The target is a DUF7079 domain-containing protein from Agaricales.

Target sequence: MSTADQVTQQERQAYIILSELFLDKDHTPLELHYLSTSLRPLGIPAATLQHMLRHDLFPILYPNLLSVAGEWQGFDEDWLLQKVQDRRSGRGVARWMKLDGVVWYLMGHMVQSLWDKVKEGLNDGLNARL

Starting binder: QDTFEDLLKNFKDDFDVDEDLSKEEWLEILELMIEAFAEMLKMGLKSAFNPSAFGPPPRPPKSDSESGRRRYLSRLKSMLDRFLEFLKVIAKQ

Folding the sequences together gives this model.
Amino acid sequence: MSTADQVTQQERQAYIILSELFLDKDHTPLELHYLSTSLRPLGIPAATLQHMLRHDLFPILYPNLLSVAGEWQGFDEDWLLQKVQDRRSGRGVARWMKLDGVVWYLMGHMVQSLWDKVKEGLNDGLNARL
Amino acid sequence: QDTFEDLLKNFKDDFDVDEDLSKEEWLEILELMIEAFAEMLKMGLKSAFNPSAFGPPPRPPKSDSESGRRRYLSRLKSMLDRFLEFLKVIAKQ
Repeated sequence: MSTADQVTQQERQAYIILSELFLDKDHTPLELHYLSTSLRPLGIPAATLQHMLRHDLFPILYPNLLSVAGEWQGFDEDWLLQKVQDRRSGRGVARWMKLDGVVWYLMGHMVQSLWDKVKEGLNDGLNARL
Repeated sequence: QDTFEDLLKNFKDDFDVDEDLSKEEWLEILELMIEAFAEMLKMGLKSAFNPSAFGPPPRPPKSDSESGRRRYLSRLKSMLDRFLEFLKVIAKQ
């Protein structure tokens, strides 16, 4: 038995990797390149990764960006994946959608700017094969 | 003038809105932005005194609090700048 809402193993890894963009640290170009390298073999289109970041992870993880002393080593993987599963199940989303938009307007660029750099690394690796 | 059109476009893109908002909808968004900004300040203050209170599961204390304060202040300034941009949008509606 399977449903459209089940998270594949590749998607589980993508959520864990993308979650690093929310860590309370100064990301270096080398670290962002490593994220690109880690995402590339998963075979998930960049647009899908953008959706996972914006709509699945950001509503869960933005509070870490509101902290003076936020998580900086890594989020607990089981906790993270459970929260993602709960969100993809769609429970109680209407009120959260408006708040999600407000918070994304105020803070989304902090994560988007990092993602844009990781995304460049995905394309560079792909283009280099040609 | 051209700046206002750019701000409105950026705002609509962030909210996935393609249509004009009613006055009531603008006020609802304003209320939510004030609430989000207040929550940002509350979380920052509480995390300075209890780092594990508002994040994901328990984590070790940070060893370099100056970097954490610098990042927090930068985020706060960035959020304030975005909020002021929103106020410019509202003033034109």

Every structure and outcome here is a computational prediction, untested by experiment.

Problem: The first candidate has isoleucine in place of Pro56, lysine in place of Arg70 and Arg82, and tyrosine in place of Phe86. On the target, Pro56 grazes Trp79, Arg70 pairs with Asp26, and Arg82 and Phe86 meet Tyr105. Is predicted binding enhanced?

Solution: No, it is essentially unaltered. Ile56 gains packing, Lys70 loses the salt bridge, and Lys82 and Tyr86 keep most of the old contacts. Gains and losses may cancel.

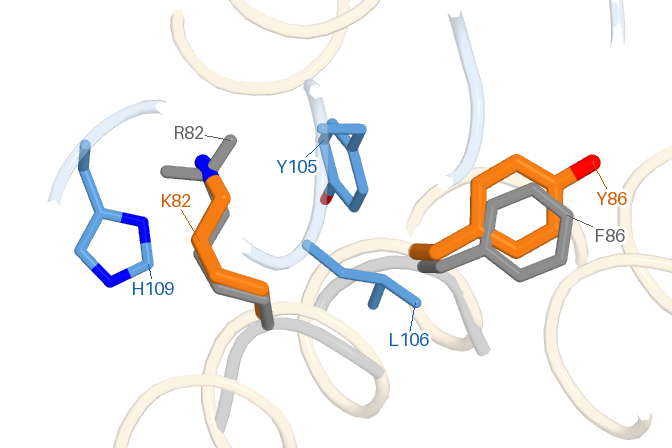
Lysine at 82 and tyrosine at 86 beside Tyr105, Leu106 and His109, with old side chains gray, new ones orange and target residues blue. The close-ups each come from a single predicted structure, whose polar contacts are dashed; only those that persist from model to model count as bonds in the text.

Problem: Try leucine in place of Asp16, aspartate in place of Glu28, phenylalanine in place of Tyr72 and tryptophan in place of Phe86. On the target, Asp16 skims Arg54, Glu28 pairs with Lys98, Tyr72 covers Leu66 and Val68, and Phe86 meets Tyr105. What is the verdict?

Solution: Unfavorable; predicted binding goes down. Phe72 keeps its packing, but Trp86 loses a backbone hydrogen bond, and Asp28 seems too short to reach the target's Lys98.

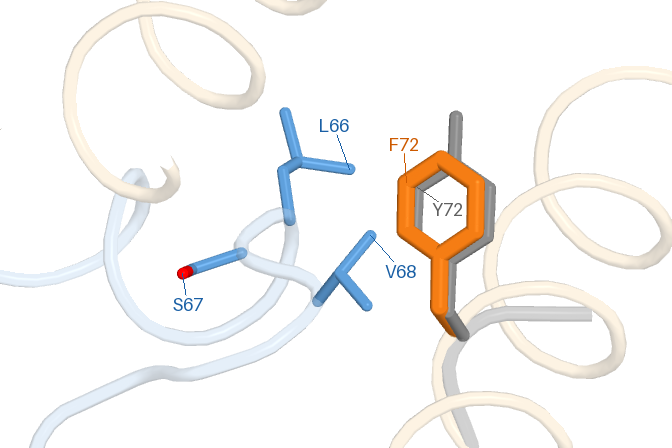
Phenylalanine at 72 near target Leu66, Ser67 and Val68.

Problem: Take methionine in place of Tyr72 and aspartate in place of Glu85, which hardly reaches the target's Tyr105. Does this enhance binding?

Solution: Yes, in the prediction, and this becomes the parent sequence. Met72 packs on target Val68, and the binder's Ser47 gains a hydrogen bond to the target's Leu66 backbone. A flexible chain may fit better than a ring, though Asp85 could contribute.

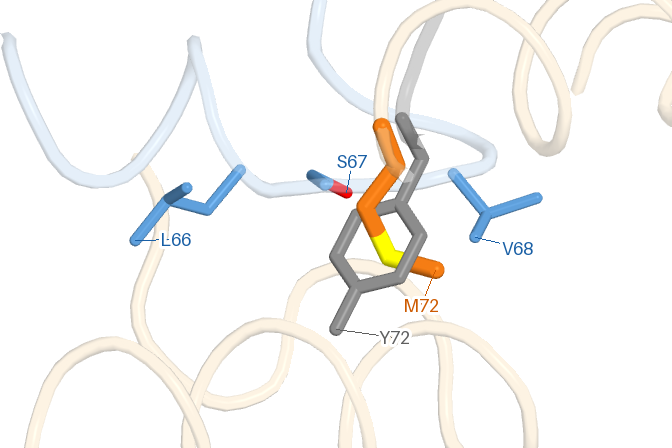
Methionine at 72 near target Leu66, Ser67 and Val68.

Problem: Consider threonine in place of Ile29, aspartate in place of Ser47, proline in place of Ser78 and methionine in place of Arg82. On the target, Ile29 brushes Val102, Ser47 hydrogen-bonds to the Leu66 and Val68 backbone, and Ser78 and Arg82 contact His109. How would you classify the effect?

Solution: Predicted binding is greatly decreased. Asp47 trades its backbone bonds for one to target Ser67, and the hold on target His109 nearly vanishes. Proline probably also strains the binder's third helix.

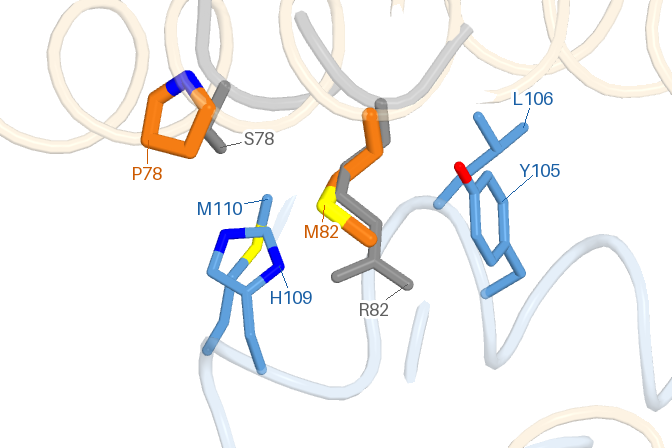
Methionine at 82 and proline at 78 near target Tyr105, Leu106 and His109.

Problem: This candidate has valine in place of Ser47 and leucine in place of Met33, which spans the target's Val102, Tyr105 and Leu106. Is binding enhanced?

Solution: No, the prediction has it diminished. Leu33 misses target Tyr105, and valine has no hydroxyl to bond with the target backbone. Either loss could matter.

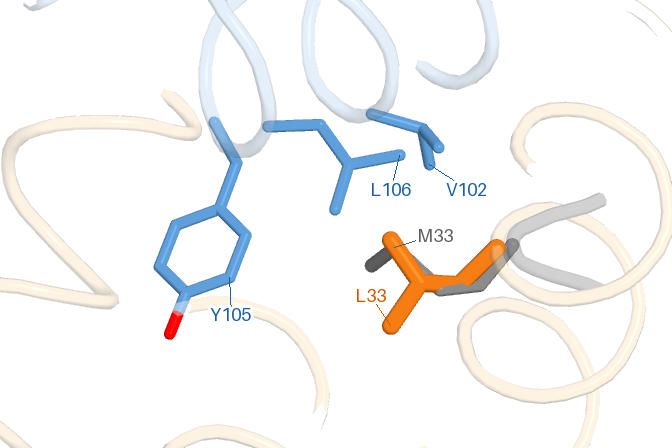
Leucine at 33 near target Val102, Tyr105 and Leu106.

Problem: At the same sites, how would you judge alanine in place of Met33 and arginine in place of Ser47?

Solution: Very unfavorable; predicted binding drops sharply. Ala33 reaches only target Val102, probably leaving a hydrophobic gap. Arg47 leans on target Pro63 and Ser67 without restoring serine's bonds.

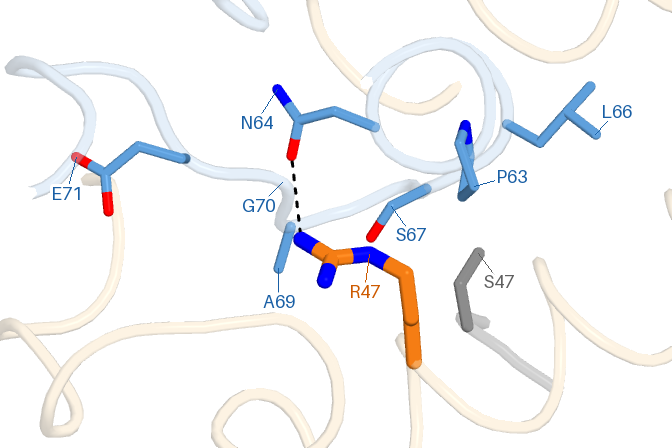
Arginine at 47 near target Pro63, Leu66 and Ser67.

Problem: Put arginine in place of both Phe11, which rests on target Tyr105, and Asp16, now paired with target Arg54. Does that enhance binding?

Solution: No, it reduces predicted binding. Neither arginine holds a contact, and the binder's Asp14 loses its own. Lost ring packing and repulsion from target Arg54 are plausible causes.

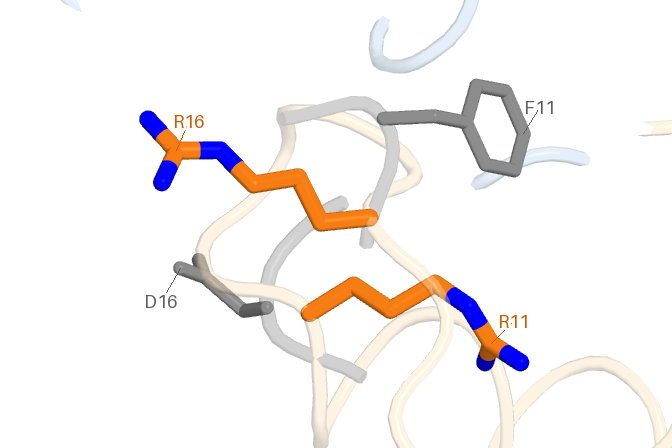
Arginines at 11 and 16, with the old binder overlaid on the new pose and no target residue near enough to draw.

Problem: Next comes asparagine in place of Phe54, a loop residue grazing target Pro63, and leucine in place of Met72, which touches target Val68. Does binding rise, fall or hold?

Solution: Predicted binding rises, giving a new parent sequence. Leu72 packs on both Leu66 and Val68 of the target, so its branched shape may suit this patch. Asn54 makes no lasting contact, but could help by replacing an exposed hydrophobic ring.

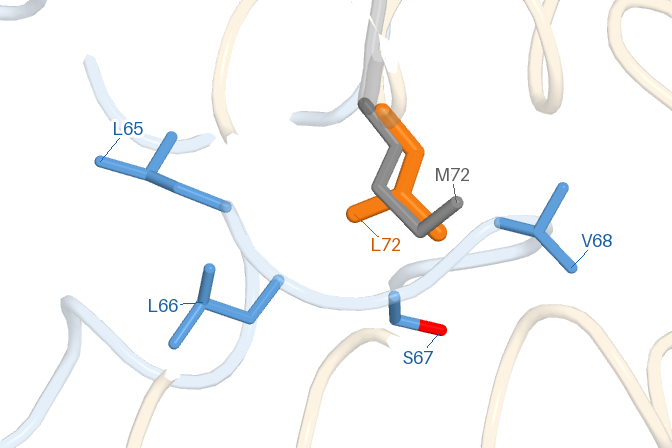
Leucine at 72 near target Leu65, Leu66 and Val68.

Problem: Try lysine in place of Phe11, phenylalanine in place of Ser47, serine in place of Lys62 and alanine in place of Arg75. On the target, Phe11 meets Tyr105, Ser47 bonds to Val68, Lys62 skims Lys25 and Trp72, and Arg75 links Asp24, Leu65 and Met110. Is binding enhanced?

Solution: No, predicted binding is greatly diminished. Lys11 and Ser62 hold nothing, Phe47 loses the backbone bond, and Ala75 keeps only target Met110. The damage is probably shared.

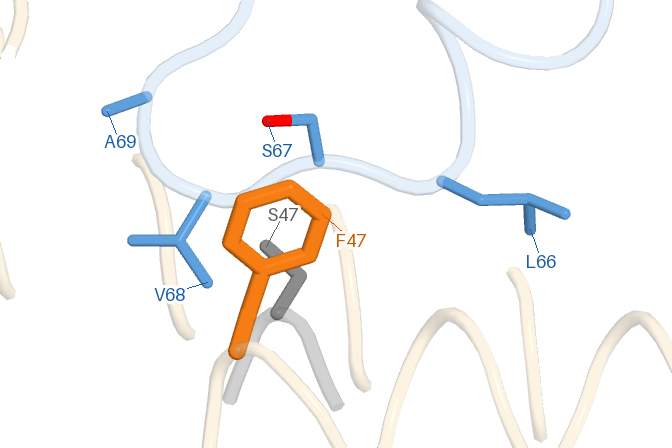
Phenylalanine at 47 near target Leu66, Ser67 and Val68.

Problem: Take glutamate in place of Asp16 and Leu32, and leucine in place of Met40 and Ser65. On the target, Asp16 pairs with Arg54, Leu32 touches Lys98, Ser65 brushes Val68, and Met40 sits among Tyr62, Leu66, Val103, Leu106 and Met107. What is your verdict?

Solution: Favorable; predicted binding goes up, and all four changes enter the parent sequence. Glu16 hydrogen-bonds to target His55, and Glu32 brings a complementary charge near target Lys98. Leu40 keeps all its partners but Val103, while Leu65 stays peripheral. No single change can take the credit.

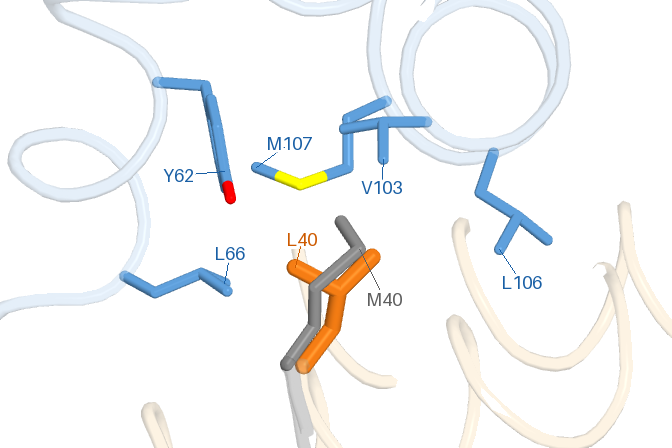
Leucine at 40 among target Tyr62, Leu66, Leu106 and Met107.

Problem: Now use leucine in place of Phe15, phenylalanine in place of Leu40 and Asn54, and alanine in place of Ser67. Phe15 covers target Gly101, Val102 and Tyr105, Leu40 fills the hydrophobic pocket, and the others make no lasting contact. Does this enhance binding?

Solution: No, predicted binding is about the same. Phe40 adds target Val103, while Leu15 keeps only target Gly101. The pocket appears to accept a ring.

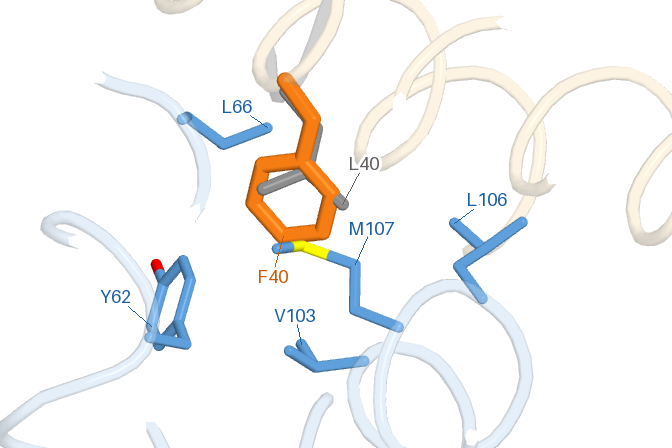
Phenylalanine at 40 among target Tyr62, Leu66, Val103 and Leu106.

Problem: How would you classify leucine in place of Phe11, against target Tyr105, with phenylalanine in place of Pro56, now free of the target?

Solution: Predicted binding is essentially unchanged. Leu11 still packs on Tyr105, suggesting that a nonaromatic hydrophobe suffices. Phe56 reaches target Asn64 and Phe75 without evident benefit.

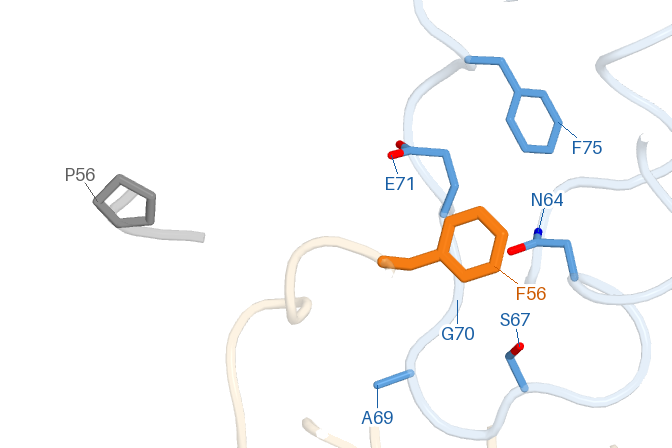
Phenylalanine at 56 near target Asn64 and Phe75, with the old binder overlaid.

Problem: This candidate has isoleucine in place of Phe11, glutamate in place of Leu40, valine in place of Arg82 and proline in place of Phe86. Leu40 occupies the pocket, and the rest surround target Tyr105. Is binding enhanced?

Solution: No, the modelled binding is far weaker. Glu40 hydrogen-bonds to target Tyr62 but loses Leu106 and Met107, and burying its charge is probably costly. Val82 and Pro86 give up hydrogen bonds to target Tyr105.

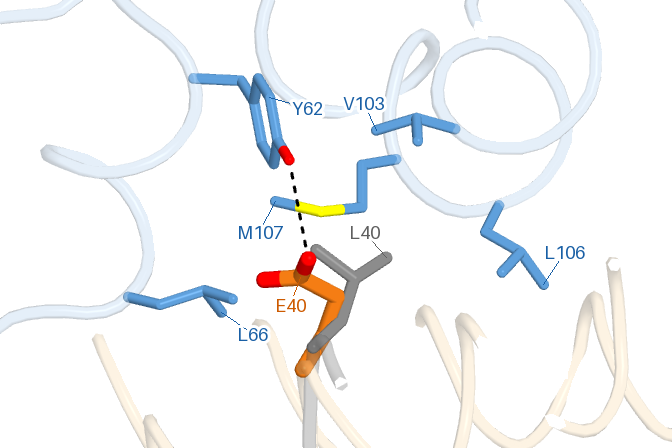
Glutamate at 40 among target Tyr62, Leu66, Leu106 and Met107.

Problem: Consider phenylalanine in place of Pro58, lysine in place of Arg71, arginine in place of Met79 and methionine in place of Phe86. Pro58 is free; on the target, Arg71 grips Asp24, Lys25 and Asp26, Met79 packs on Leu106 and Met107, and Phe86 meets Tyr105. What is the verdict?

Solution: Strongly unfavorable; predicted binding falls steeply. Phe58 gains packing and Met86 holds on, but Lys71 keeps only a salt bridge to target Asp24. Arg79 brings charge onto a hydrophobic surface, another likely cost.

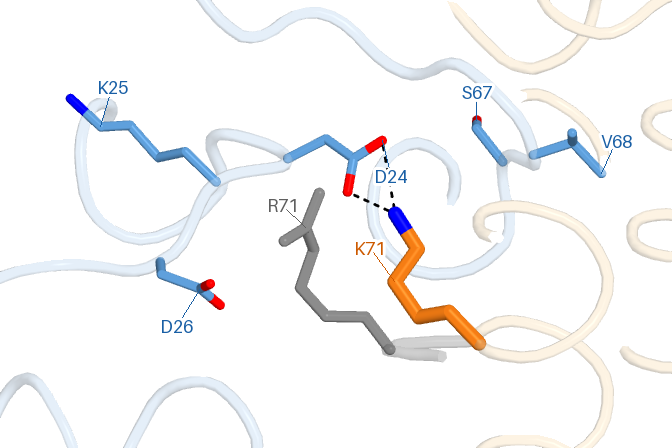
Lysine at 71 near target Asp24, Lys25 and Asp26.

Problem: Try phenylalanine in place of the free Pro56 and glycine in place of Arg82, which lies along target Tyr105, Leu106 and His109. Does this enhance binding?

Solution: No, predicted binding is practically unaltered. Gly82 keeps only its backbone bond to target Tyr105, while Phe56 spreads over target residues including Phe75 and Trp79. Either this compensates, or arginine's side chain is dispensable here.

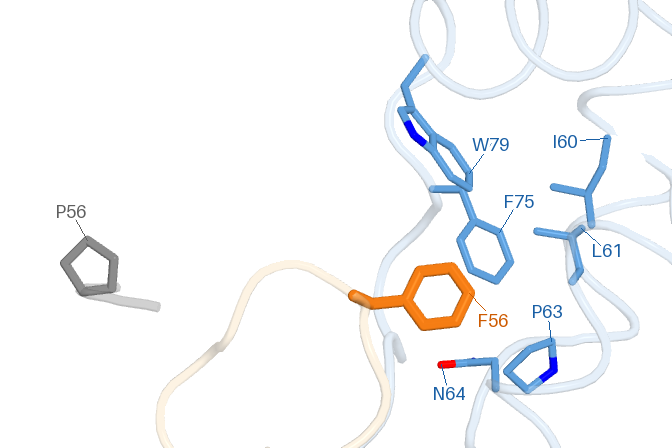
Phenylalanine at 56 near target Leu61, Phe75 and Trp79, with the old binder overlaid.

Problem: Take tryptophan in place of the free Asn54, lysine in place of Arg71 and Met79, and asparagine in place of Arg82. The last three hold the target's Asp24 loop and its helix around Leu106. Is binding increased, decreased or unchanged?

Solution: Greatly decreased in the prediction, with no reliable placement of the binder and so no contacts to interpret. Lysine at 71 and a positive charge at 79 echo an earlier steep drop, making both suspects.

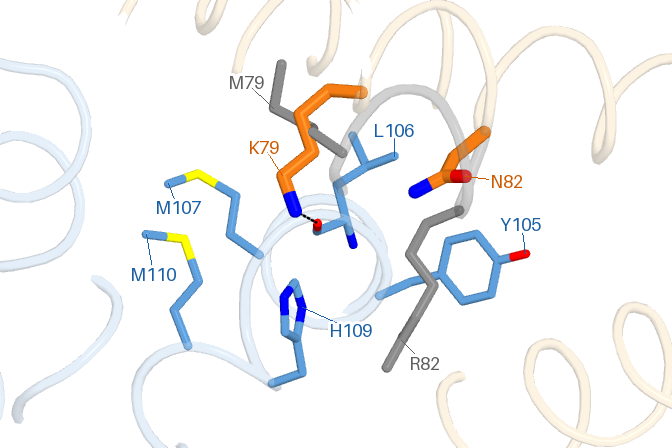
Lysine at 79 and asparagine at 82 near target Tyr105, Leu106 and Met107.

Problem: Is binding enhanced by asparagine in place of Ala53 and phenylalanine in place of Pro56, two loop residues without lasting target contacts?

Solution: No, predicted binding hardly moves. Asn53 skims the target, and Phe56 again packs broadly around target Phe75 and Trp79. The contacts do not explain why this brings no gain.

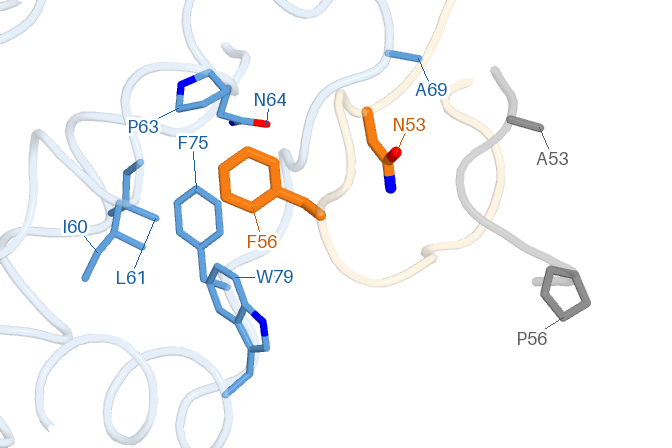
Phenylalanine at 56 and asparagine at 53 near target Asn64, Ala69, Phe75 and Trp79, with the old binder overlaid.

Problem: How would you judge alanine in place of Gly44, which grazes target Leu66, and tyrosine in place of Leu65, which brushes target Val68 and Ala69?

Solution: Neutral; predicted binding is flat. Ala44 packs on Leu66 and Tyr65 on Val68, but these additions may be too small to matter.

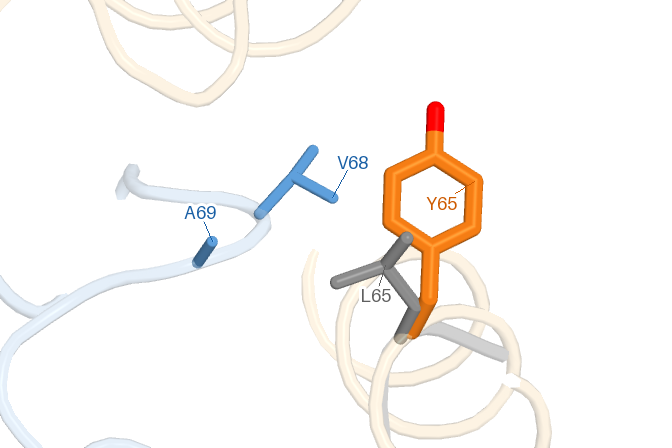
Tyrosine at 65 near target Val68 and Ala69.

The best design is the tenth candidate, carrying Glu16, Glu32, Leu40, Asn54, Leu65, Leu72 and Asp85. It is predicted to bind far better than the start, with a confidently modelled interface.

Final binder: QDTFEDLLKNFKDDFEVDEDLSKEEWLEILEEMIEAFAELLKMGLKSAFNPSANGPPPRPPKSDLESGRRRLLSRLKSMLDRFLDFLKVIAKQ

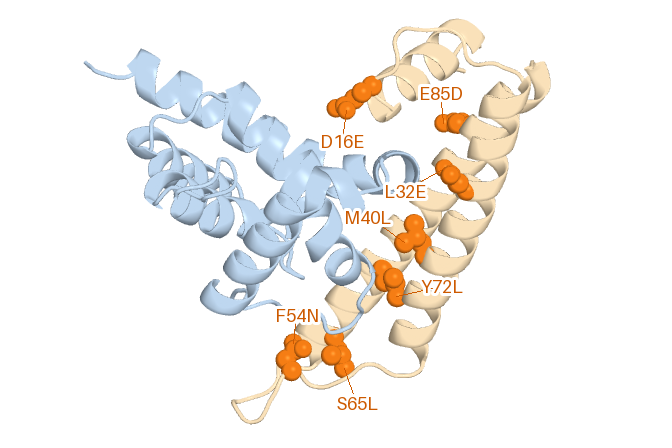
The final complex, with the target pale blue, the binder pale orange and changed side chains as orange spheres.

The predictions favor a hydrophobic center: binder Met33, Leu40 and Met79 against the target's Tyr62, Leu66, Val102, Leu106 and Met107, and Leu72 on its Leu66 and Val68. Binder Phe11, Phe15 and Phe86 surround target Tyr105, with leucine tolerated at 11.

Around that center, they favor binder Ser47 bonding to the target backbone, Arg71 at target Asp24 and Asp26, Arg75 at target Leu65, and acidic residues at 16, 28 and 32 facing target His55 and Lys98.

Candidates fare worse with charge at 11, 40 or 79, proline at 78 or 86, lysine at 71, or replacements for Met33 and Ser47, although each came with other changes. Extra loop packing at 56 brings no predicted gain.